# A nanobody at the surface of a Pirellulaceae phosphatase

The starting design is a 125-residue nanobody that meets its target, a phosphatase from Pirellulaceae, with all three CDR loops and part of its framework. Every structure and binding effect described here is a computed estimate, and none has been measured.

Target sequence: MKRFFQHLYAKSIYWPSYVYNWTMIRRLKWWRWYDEIDPHVFVGAVPSRKMAVDLAESGIKGVINTCHEYEGPLDVYKEHGVEQLYLPTVDFTPPSVEDIDEGVCFIEKFVAQEKDVYVHCKAGRARSATIVLCWLMKAKDMSPEQAQVYLLEKRRQVLATLYRRPVVQAYYRRLQETAKT

Starting nanobody: DVQLVESGGGLVQAGGSLRLSCAASGFNFRLNEMYWGRQAPGKGREWVSGIEGFSGDTAYASSVKGRFTISRDNAKNTLYLQMNNLKPEDTALYYCAKLLKYSSSGDLDDSSFYWGQGTQVTVSS

In silico complex, binder last:
């Protein structure tokens, strides 16, 4: 009886373990610099000057920079025809509702032209992710909770509690009021 | 709309070689990691190889390391798999793939990827 159950257990685990060896290789690279969230929309950490060149050459045409601490490599962006929207937000604080709205409109402008946009803060976990979370609510008609789940499925290191922030809830109420008109 | 179209499969004798291609469209190819997977008859789909966008860093399943080489041409939006010293156990439907999402637990599974339609590789003994 006991050996029979151990045998069944070993068989049932063995095949999933084989498939999940692949996930161990993936887990060794958990902290990706950037992730594609949706067609044309990327979220990531602050790019170096070299990475900014690489992003521009890869087809990034718009950048949202939420770093209060860093204005970005503006000369690189100008040279490569990249438009930067600078929405300085103090680290560990959320963007304002007004900055979120401006950021969402910027993303919409580029997505409508089928152009790629890169949205960043220092680590790509909170400030930038908040703007993209709100864009998902508008673009995909998602609740804050649905947008949070969607965002985490695309970028694992995003802060899991962004949807609860007063600014996110306030932006969502604004979207609902606009939909009634 | 993401599209991945594999080609280059066929029948080959053991010890032979094949080169697979994957034409990609509908997303920024250069900024995305790309993958090859395969499915042998009666088995689940398994990961074969992956390649990063910027760094070009590669990784391989232990069963193919040293025999298979993944590469990409970002100017042509094309992913390649060079398969050398092919064995009968390499017989499978080969897919290229793009990461879509992680599971809620943070793991990758079959549903985490957009898979192409696949190209058949058959290795005769």
């Amino acid at each position: 009886m006991k050996r029979f159950f151990q045998h069944l257990y070993a068989k049932s685990i063995y095949w999933p373990s084989y498939v999940y060896n692949w996930t161990m290789i993936r887990r060794l690279k958990w902290w990706r610099w950037y992730d594609e969230i949706d067609p044309h929309v990327f979220v990531g950490a602050v790019p170096s000057r070299k990475m900014a060149v690489d992003l521009a050459e890869s087809g990034i045409k718009g950048v949202i920079n939420t770093c209060h601490e860093y204005e970005g490599p503006l000369d690189v962006y100008k040279e490569h025809g990249v438009e930067q929207l600078y929405l300085p937000t103090v680290d560990f604080t959320p963007p304002s509702v007004e900055d979120i709205d401006e950021g969402v409109c910027f993303i919409e402008k580029f997505v409508a032209q089928e152009k790629d946009v890169y949205v960043h803060c220092k680590a790509g976990r909170a400030r930038s992710a908040t703007i993209v979370l709100c864009w998902l609510m508008k673009a995909k008609d998602m609740s804050p909770e649905q947008a949070q789940v969607y965002l985490l499925e695309k970028r694992r290191q995003v802060l899991a509690t962004l949807y609860r922030r007063p600014v996110v809830q306030a932006y969502y109420r604004r979207l609902q009021e606009t939909a009634k008109t | 709309d993401v599209q991945l179209v594999e080609s280059g499969g066929g029948l080959v004798q053991a010890g032979g070689s094949l080169r697979l291609s994957c034409a990609a469209s509908g997303f920024n190819f250069r900024l995305n990691e790309m993958y090859w997977g395969r499915q042998a008859p009666g088995k689940g789909r398994e990961w074969v190889s992956g390649i990063e966008g910027f760094s070009g860093d590669t990784a391989y399943a232990s069963s193919v390391k040293g025999r298979f080489t993944i590469s990409r041409d970002n100017a042509k939006n094309t992913l390649y798999l060079q398969m050398n010293n092919l064995k009968p156990e390499d017989t499978a439907l080969y897919y290229c793939a793009k990461l879509l999402k992680y599971s809620s637990s943070g793991d990758l599974d079959d549903s985490s990827f957009y898979w192409g339609q696949g190209t058949q590789v058959t290795v005769s003994s």

Numbering is sequential along each chain, with no antibody scheme. CDR1 lies across the target's strand residues Tyr34, Glu36 and Phe42, while CDR2 leans on the helix bearing target Met51. CDR3 reaches the target stretch from Glu153 to Arg156. Each variant is built on the current lead, initially this design.

## The three loops and their footholds

The first variant is F54R/Y102G. Binder Phe54 rests against target Tyr34, Met51, Asp54 and Leu55, while binder Tyr102 touches target Arg26 and Arg156 and pairs backbones with Glu153. Predicted binding is far worse, and no reliable pose emerges. Putting a charge on a largely hydrophobic patch and removing a packed ring could each be costly.

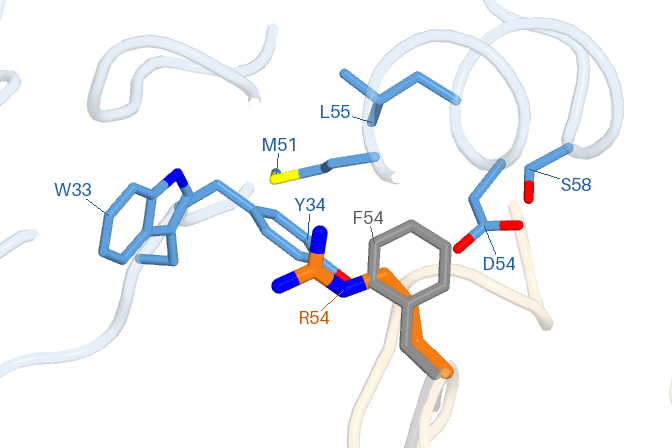
F54R is laid onto the earlier pose, with the old side chain gray, the new one orange, and target residues, including Tyr34, Met51 and Leu55, blue. Each close-up shows one of several predicted models, with close polar atoms joined by dashes; the text goes by what most predictions agree on, which may be fewer bonds.

N32H/Y102F changes the same tyrosine along with binder Asn32, which hydrogen-bonds to target Glu36. The pair is computed to be unfavorable. The histidine keeps that bond and packs against target Glu36 and Phe42, and the phenylalanine trades target Arg26 for Lys29. These contacts do not explain the decline.

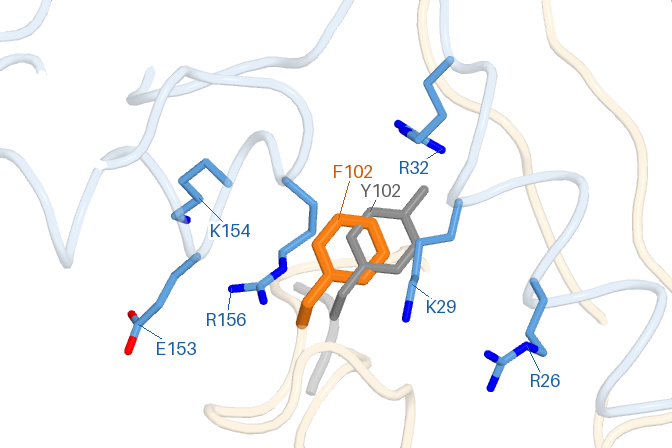
Y102F is shown with target Arg26, Lys29, Glu153 and Arg156.

In L100Q/F113W, the original leucine bonds through its backbone to target Lys154, and the phenylalanine lies against target Trp22. This variant is predicted to bind worse. The backbone bond survives, but the new tryptophan finds no lasting partner, so lost aromatic packing may contribute.

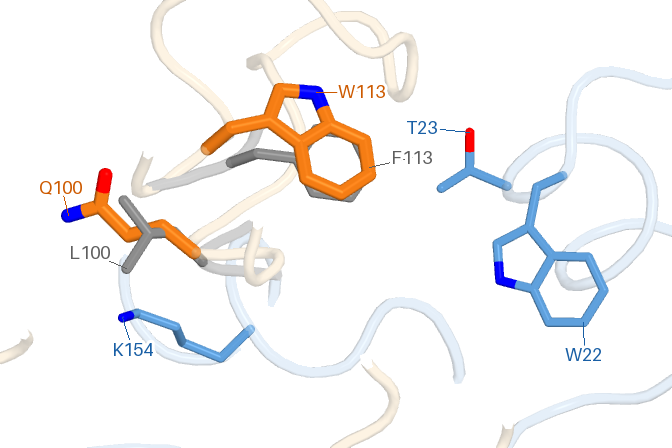
L100Q/F113W is shown with target Trp22, Thr23 and Lys154.

S103D replaces a serine that only grazes target Arg156. Predicted binding weakens. The pose shifts and the backbone of binder Gly106 bonds to that arginine, while the aspartate holds no steady contact. A nearby opposite charge is apparently not enough to make a salt bridge.

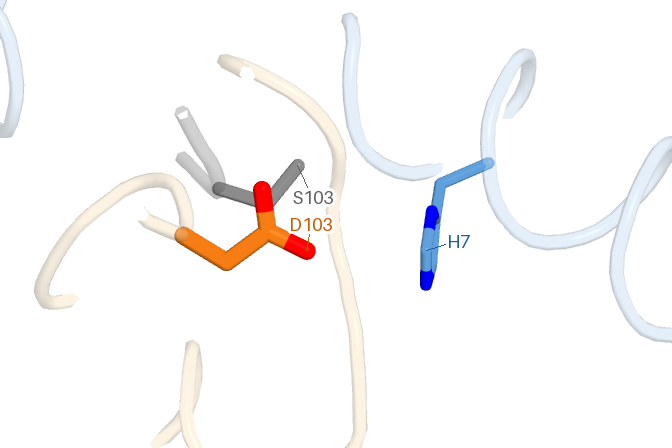
S103D is shown near target His7, with the old binder laid onto the new pose.

N32Y puts an aromatic ring in place of the amide bonded to target Glu36. It is computed to be strongly unfavorable, leaving the nanobody's placement uncertain. With histidine also in a losing variant, this site probably suits a compact polar residue.

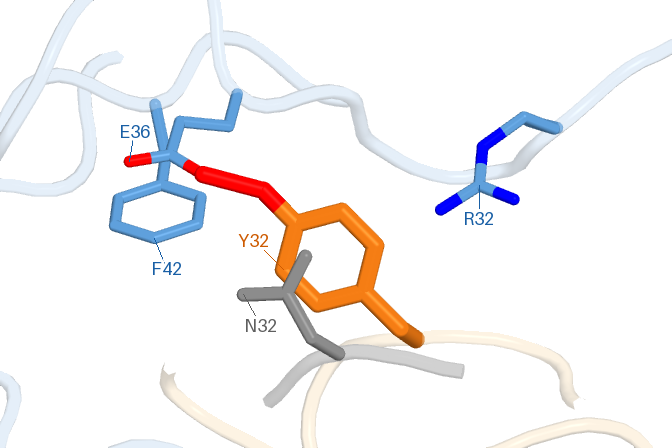
N32Y is shown with target Arg32, Glu36 and Phe42.

Next comes L31F/G106D. Binder Leu31 nestles among target Tyr34, Phe42, Ser58 and Ile60, its backbone bonded to that tyrosine, and binder Gly106 brushes target Arg156. The variant is predicted to bind far worse and has no dependable pose. The ring may crowd the pocket, though losing glycine's flexibility could also matter.

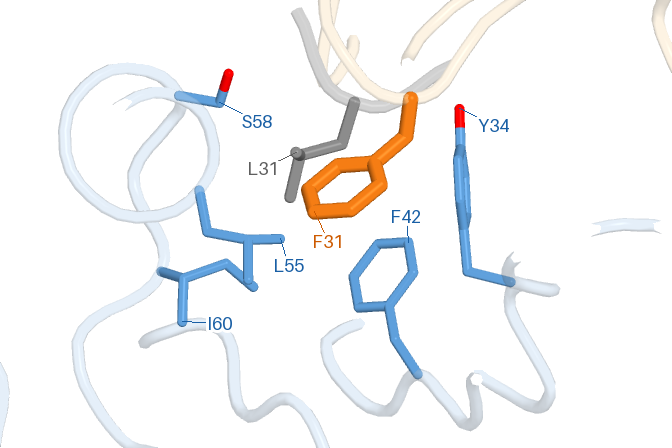
L31F is shown among target Tyr34, Phe42, Ser58 and Ile60.

## CDR2 and the surface around target Arg32 and Tyr34

F54L exchanges the ring lying on target Tyr34, Met51, Asp54 and Leu55 for a smaller hydrophobic group. It is predicted to bind better and becomes the current lead. In a shifted pose, leucine keeps all those partners except Leu55. It plausibly lets the loop settle more comfortably while still covering the patch.

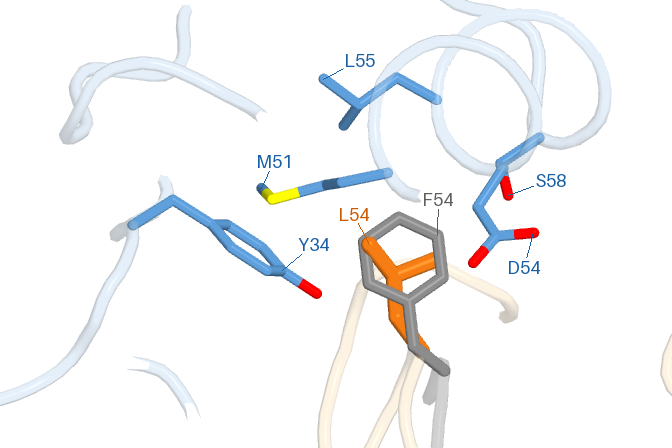
F54L is shown with target Tyr34, Met51, Asp54 and Leu55.

G53V adds a branched side chain next door, where glycine lightly touches target Tyr34. Computed binding is far worse. Valine makes no more of that contact, the pose moves, and binder Leu54 loses its packing with the tyrosine. The added bulk seems to displace the loop.

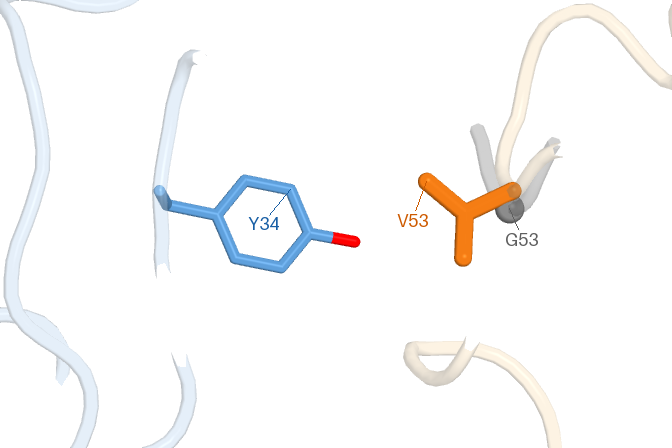
G53V is shown beside target Tyr34.

E33R/S104K replaces a glutamate salt-bridged to target Arg32 and a serine at the fringe of target Arg156. The combination is computed to be favorable, and both mutations join F54L in the current lead. Binder Arg33 bonds to the backbones of target Leu28 and Lys29 and packs against Leu28 and Arg32, despite the like charge. As the pose adjusts, binder Glu52 takes over the salt bridge, and the backbone of binder Lys104 bonds to target Arg156. The handover may offset the repulsion, but neither mutation can be credited alone.

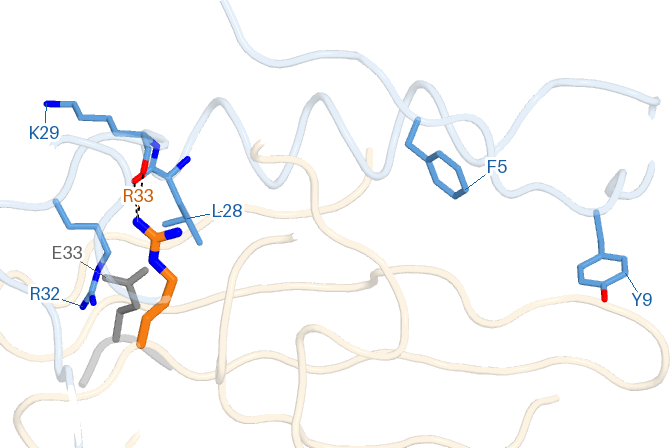
E33R is shown with target Leu28, Lys29 and Arg32.

## Polar contacts of CDR3 and CDR1

K101N/D107P alters a lysine resting on target Glu153 and an aspartate skimming target Trp22. The variant is predicted to bind worse. Asparagine bonds to target Lys154 and binder Tyr102 to target Asp35, while proline makes no stable contact. Lost lysine packing or a constrained loop may outweigh the new bonds.

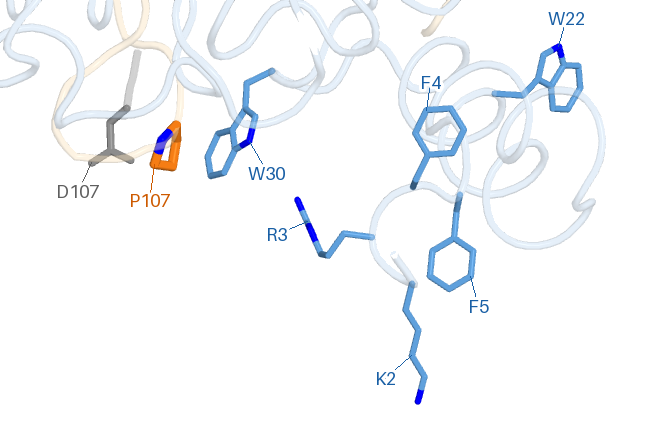
D107P is shown with target Trp22, Trp30 and Lys2 through Phe5.

N28H changes an asparagine that touches target Phe42 and bonds to target Asp116 and the Ser58 backbone. Predicted binding falls sharply. Histidine preserves these contacts, yet binder Lys98 loses its salt bridge to target Glu36, and binder Leu108 leaves target Ile25. The cost of fitting the ring appears to be paid elsewhere.

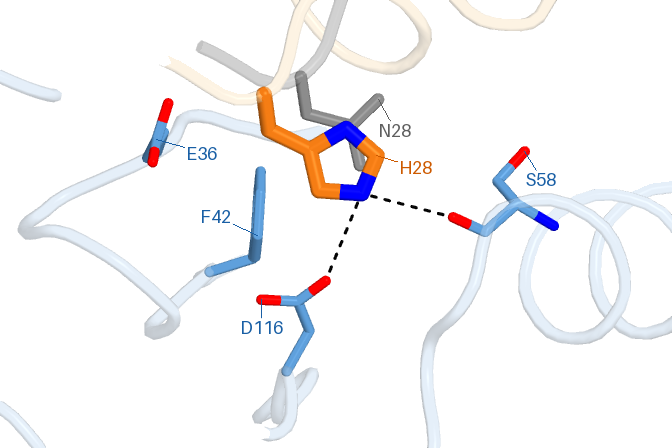
N28H is shown with target Glu36, Phe42, Ser58 and Asp116.

K104S/F113Y reverts the lysine whose backbone bonds to target Arg156 and modifies a phenylalanine that now lacks a steady partner. Computed binding is essentially unchanged, so the current lead stays. The shifted pose loses that bond and the packing of binder Leu108, while binder Tyr102 engages target Asp35 and binder Tyr113 grazes target Lys29. These exchanges may simply balance.

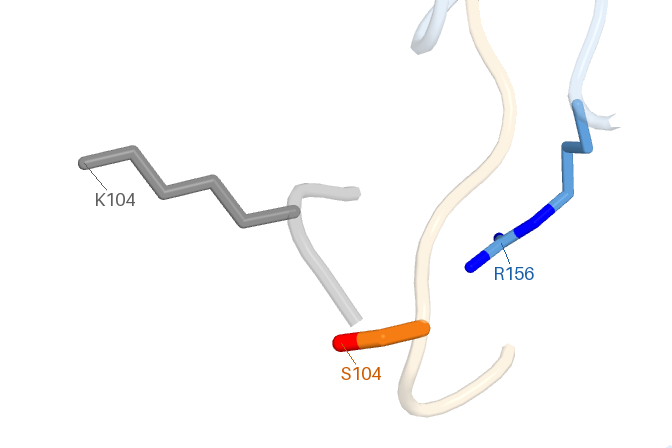
K104S is shown near target Arg156, with the old binder laid onto the new pose.

K98I/S105D replaces the lysine paired with target Glu36 and a serine just reaching target Arg156. This is computed to be highly unfavorable. Neither new residue holds a contact, although the pose moves and binder Asp107 forms a salt bridge with target Arg26. Losing the lysine's bridge is a likely cause, echoing N28H, though neither variant isolates it.

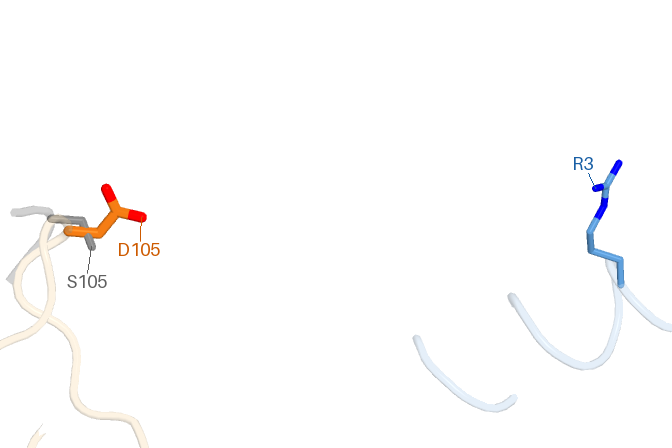
S105D is shown near target Arg3.

## CDR1 around target Phe42 and Ser58

L31W enlarges the residue enclosed by target Tyr34, Phe42, Ser58 and Ile60. It is predicted to bind far worse, with no trustworthy pose. As a single mutation, it is direct evidence about this position, and it suggests that the pocket cannot hold an indole.

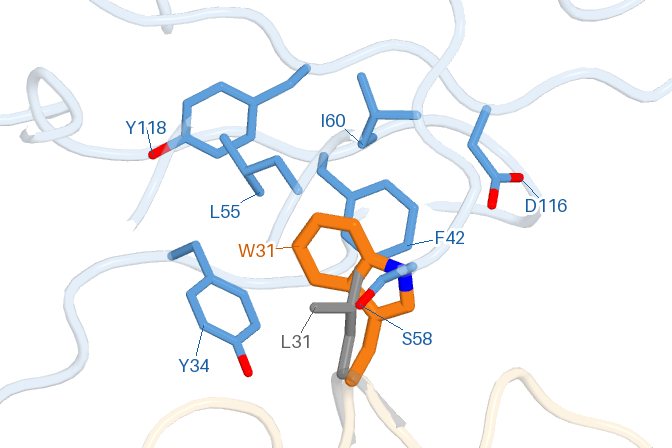
L31W is shown among target Tyr34, Phe42, Ile60 and Tyr118.

N28P/L31Y changes that leucine together with the asparagine bonded to target Ser58 and Asp116. Predicted binding is again far worse and the pose unresolved. Proline cannot supply the amide's hydrogen bonds, and tyrosine presumably meets the same crowding as the other aromatics.

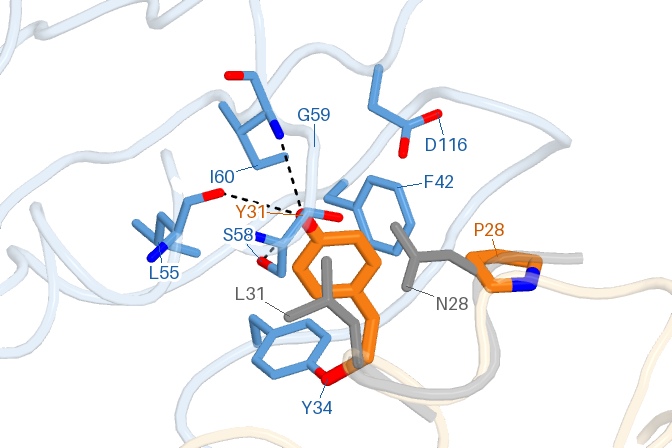
N28P/L31Y is shown with target Tyr34, Phe42, Ser58 and Asp116.

R30Y swaps out an arginine that, in the current lead, bonds to the backbone of target Glu57 and leans on Ser58. The mutation is computed to be unfavorable. Tyrosine keeps the packing in an altered pose but drops the hydrogen bond, which probably needs arginine's flexible reach.

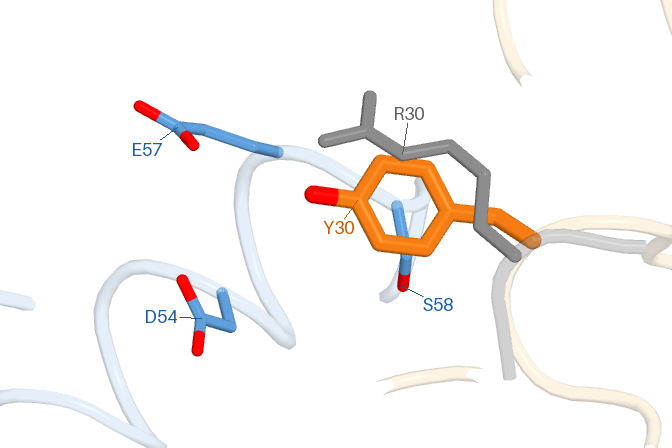
R30Y is shown with target Asp54, Glu57 and Ser58.

## The loops facing target Leu28 and Arg32

R33D/L99R replaces the arginine contacting target Leu28, Lys29 and Arg32, plus a leucine with no consistent partner. The variant is predicted to bind better and becomes the current lead. The pose shifts, binder Asp33 forms a salt bridge with target Arg32, and binder Glu52 adds packing to its own bridge. Binder Tyr102 engages target Asp35, while binder Leu108 leaves target Ile25. Binder Arg99 sits close to the like charge of target Arg32, perhaps tolerated because of the flanking acids. The two mutations' shares cannot be separated.

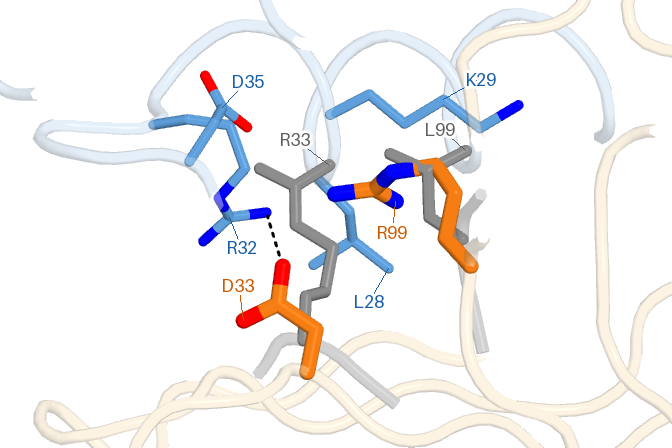
R33D/L99R is shown with target Leu28, Lys29, Arg32 and Asp35.

G53F/R99Q changes the glycine grazing target Tyr34 and the arginine beside target Arg32. Computed binding is far worse. Phenylalanine reaches target Ser58, and glutamine bonds to target Arg32 and the Leu28 backbone. In the shifted pose, however, binder Glu52 abandons target Arg32 for Arg27, and binder Leu54 loses target Met51. As with valine, bulk at binder position 53 probably dislodges CDR2.

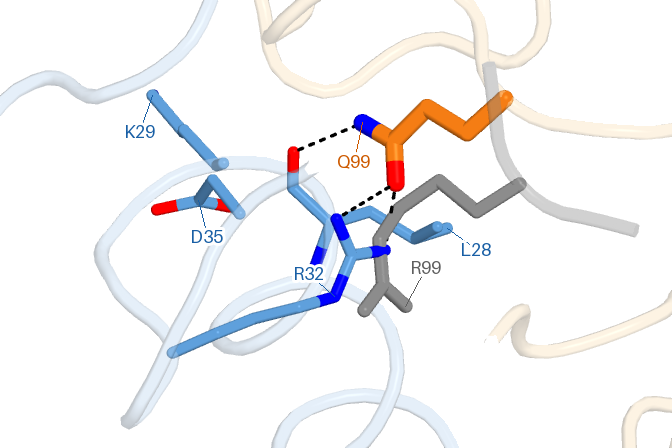
R99Q is shown with target Leu28, Lys29, Arg32 and Asp35.

## The whole interface

The best design carries E33D/F54L/L99R/S104K relative to the start. It is predicted to bind far better, with a confidently modelled interface.

Final nanobody: DVQLVESGGGLVQAGGSLRLSCAASGFNFRLNDMYWGRQAPGKGREWVSGIEGLSGDTAYASSVKGRFTISRDNAKNTLYLQMNNLKPEDTALYYCAKRLKYSKSGDLDDSSFYWGQGTQVTVSS

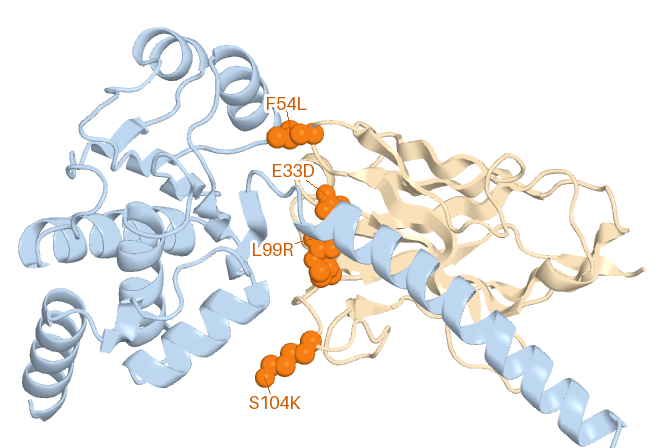
The final complex shows the target in pale blue and the binder in pale orange, with side chains that differ from the start as orange spheres.

The predictions favor a closely fitted CDR1, with binder Leu31 in the pocket lined by target Tyr34, Phe42 and Ile60. Around it, they favor compact asparagines at binder positions 28 and 32 for target Asp116 and Glu36, and arginine at 30 for target Glu57. In CDR2, they prefer glycine at 53 and leucine at 54.

Binder acids at 33 and 52 meet target Arg32 in the best model, although arginine at 33 also appears in a favorable variant. CDR3 contributes Lys98 opposite target Glu36, backbone bonds from positions 100 and 102 to target Lys154 and Glu153, and a packed tyrosine at 102.

The predictions argue against rings at binder positions 28, 31 and 32, bulk at 53, and loss of the Lys98 salt bridge. Nor do they reward any variant that adds an aspartate to the CDR3 stretch near target Arg156.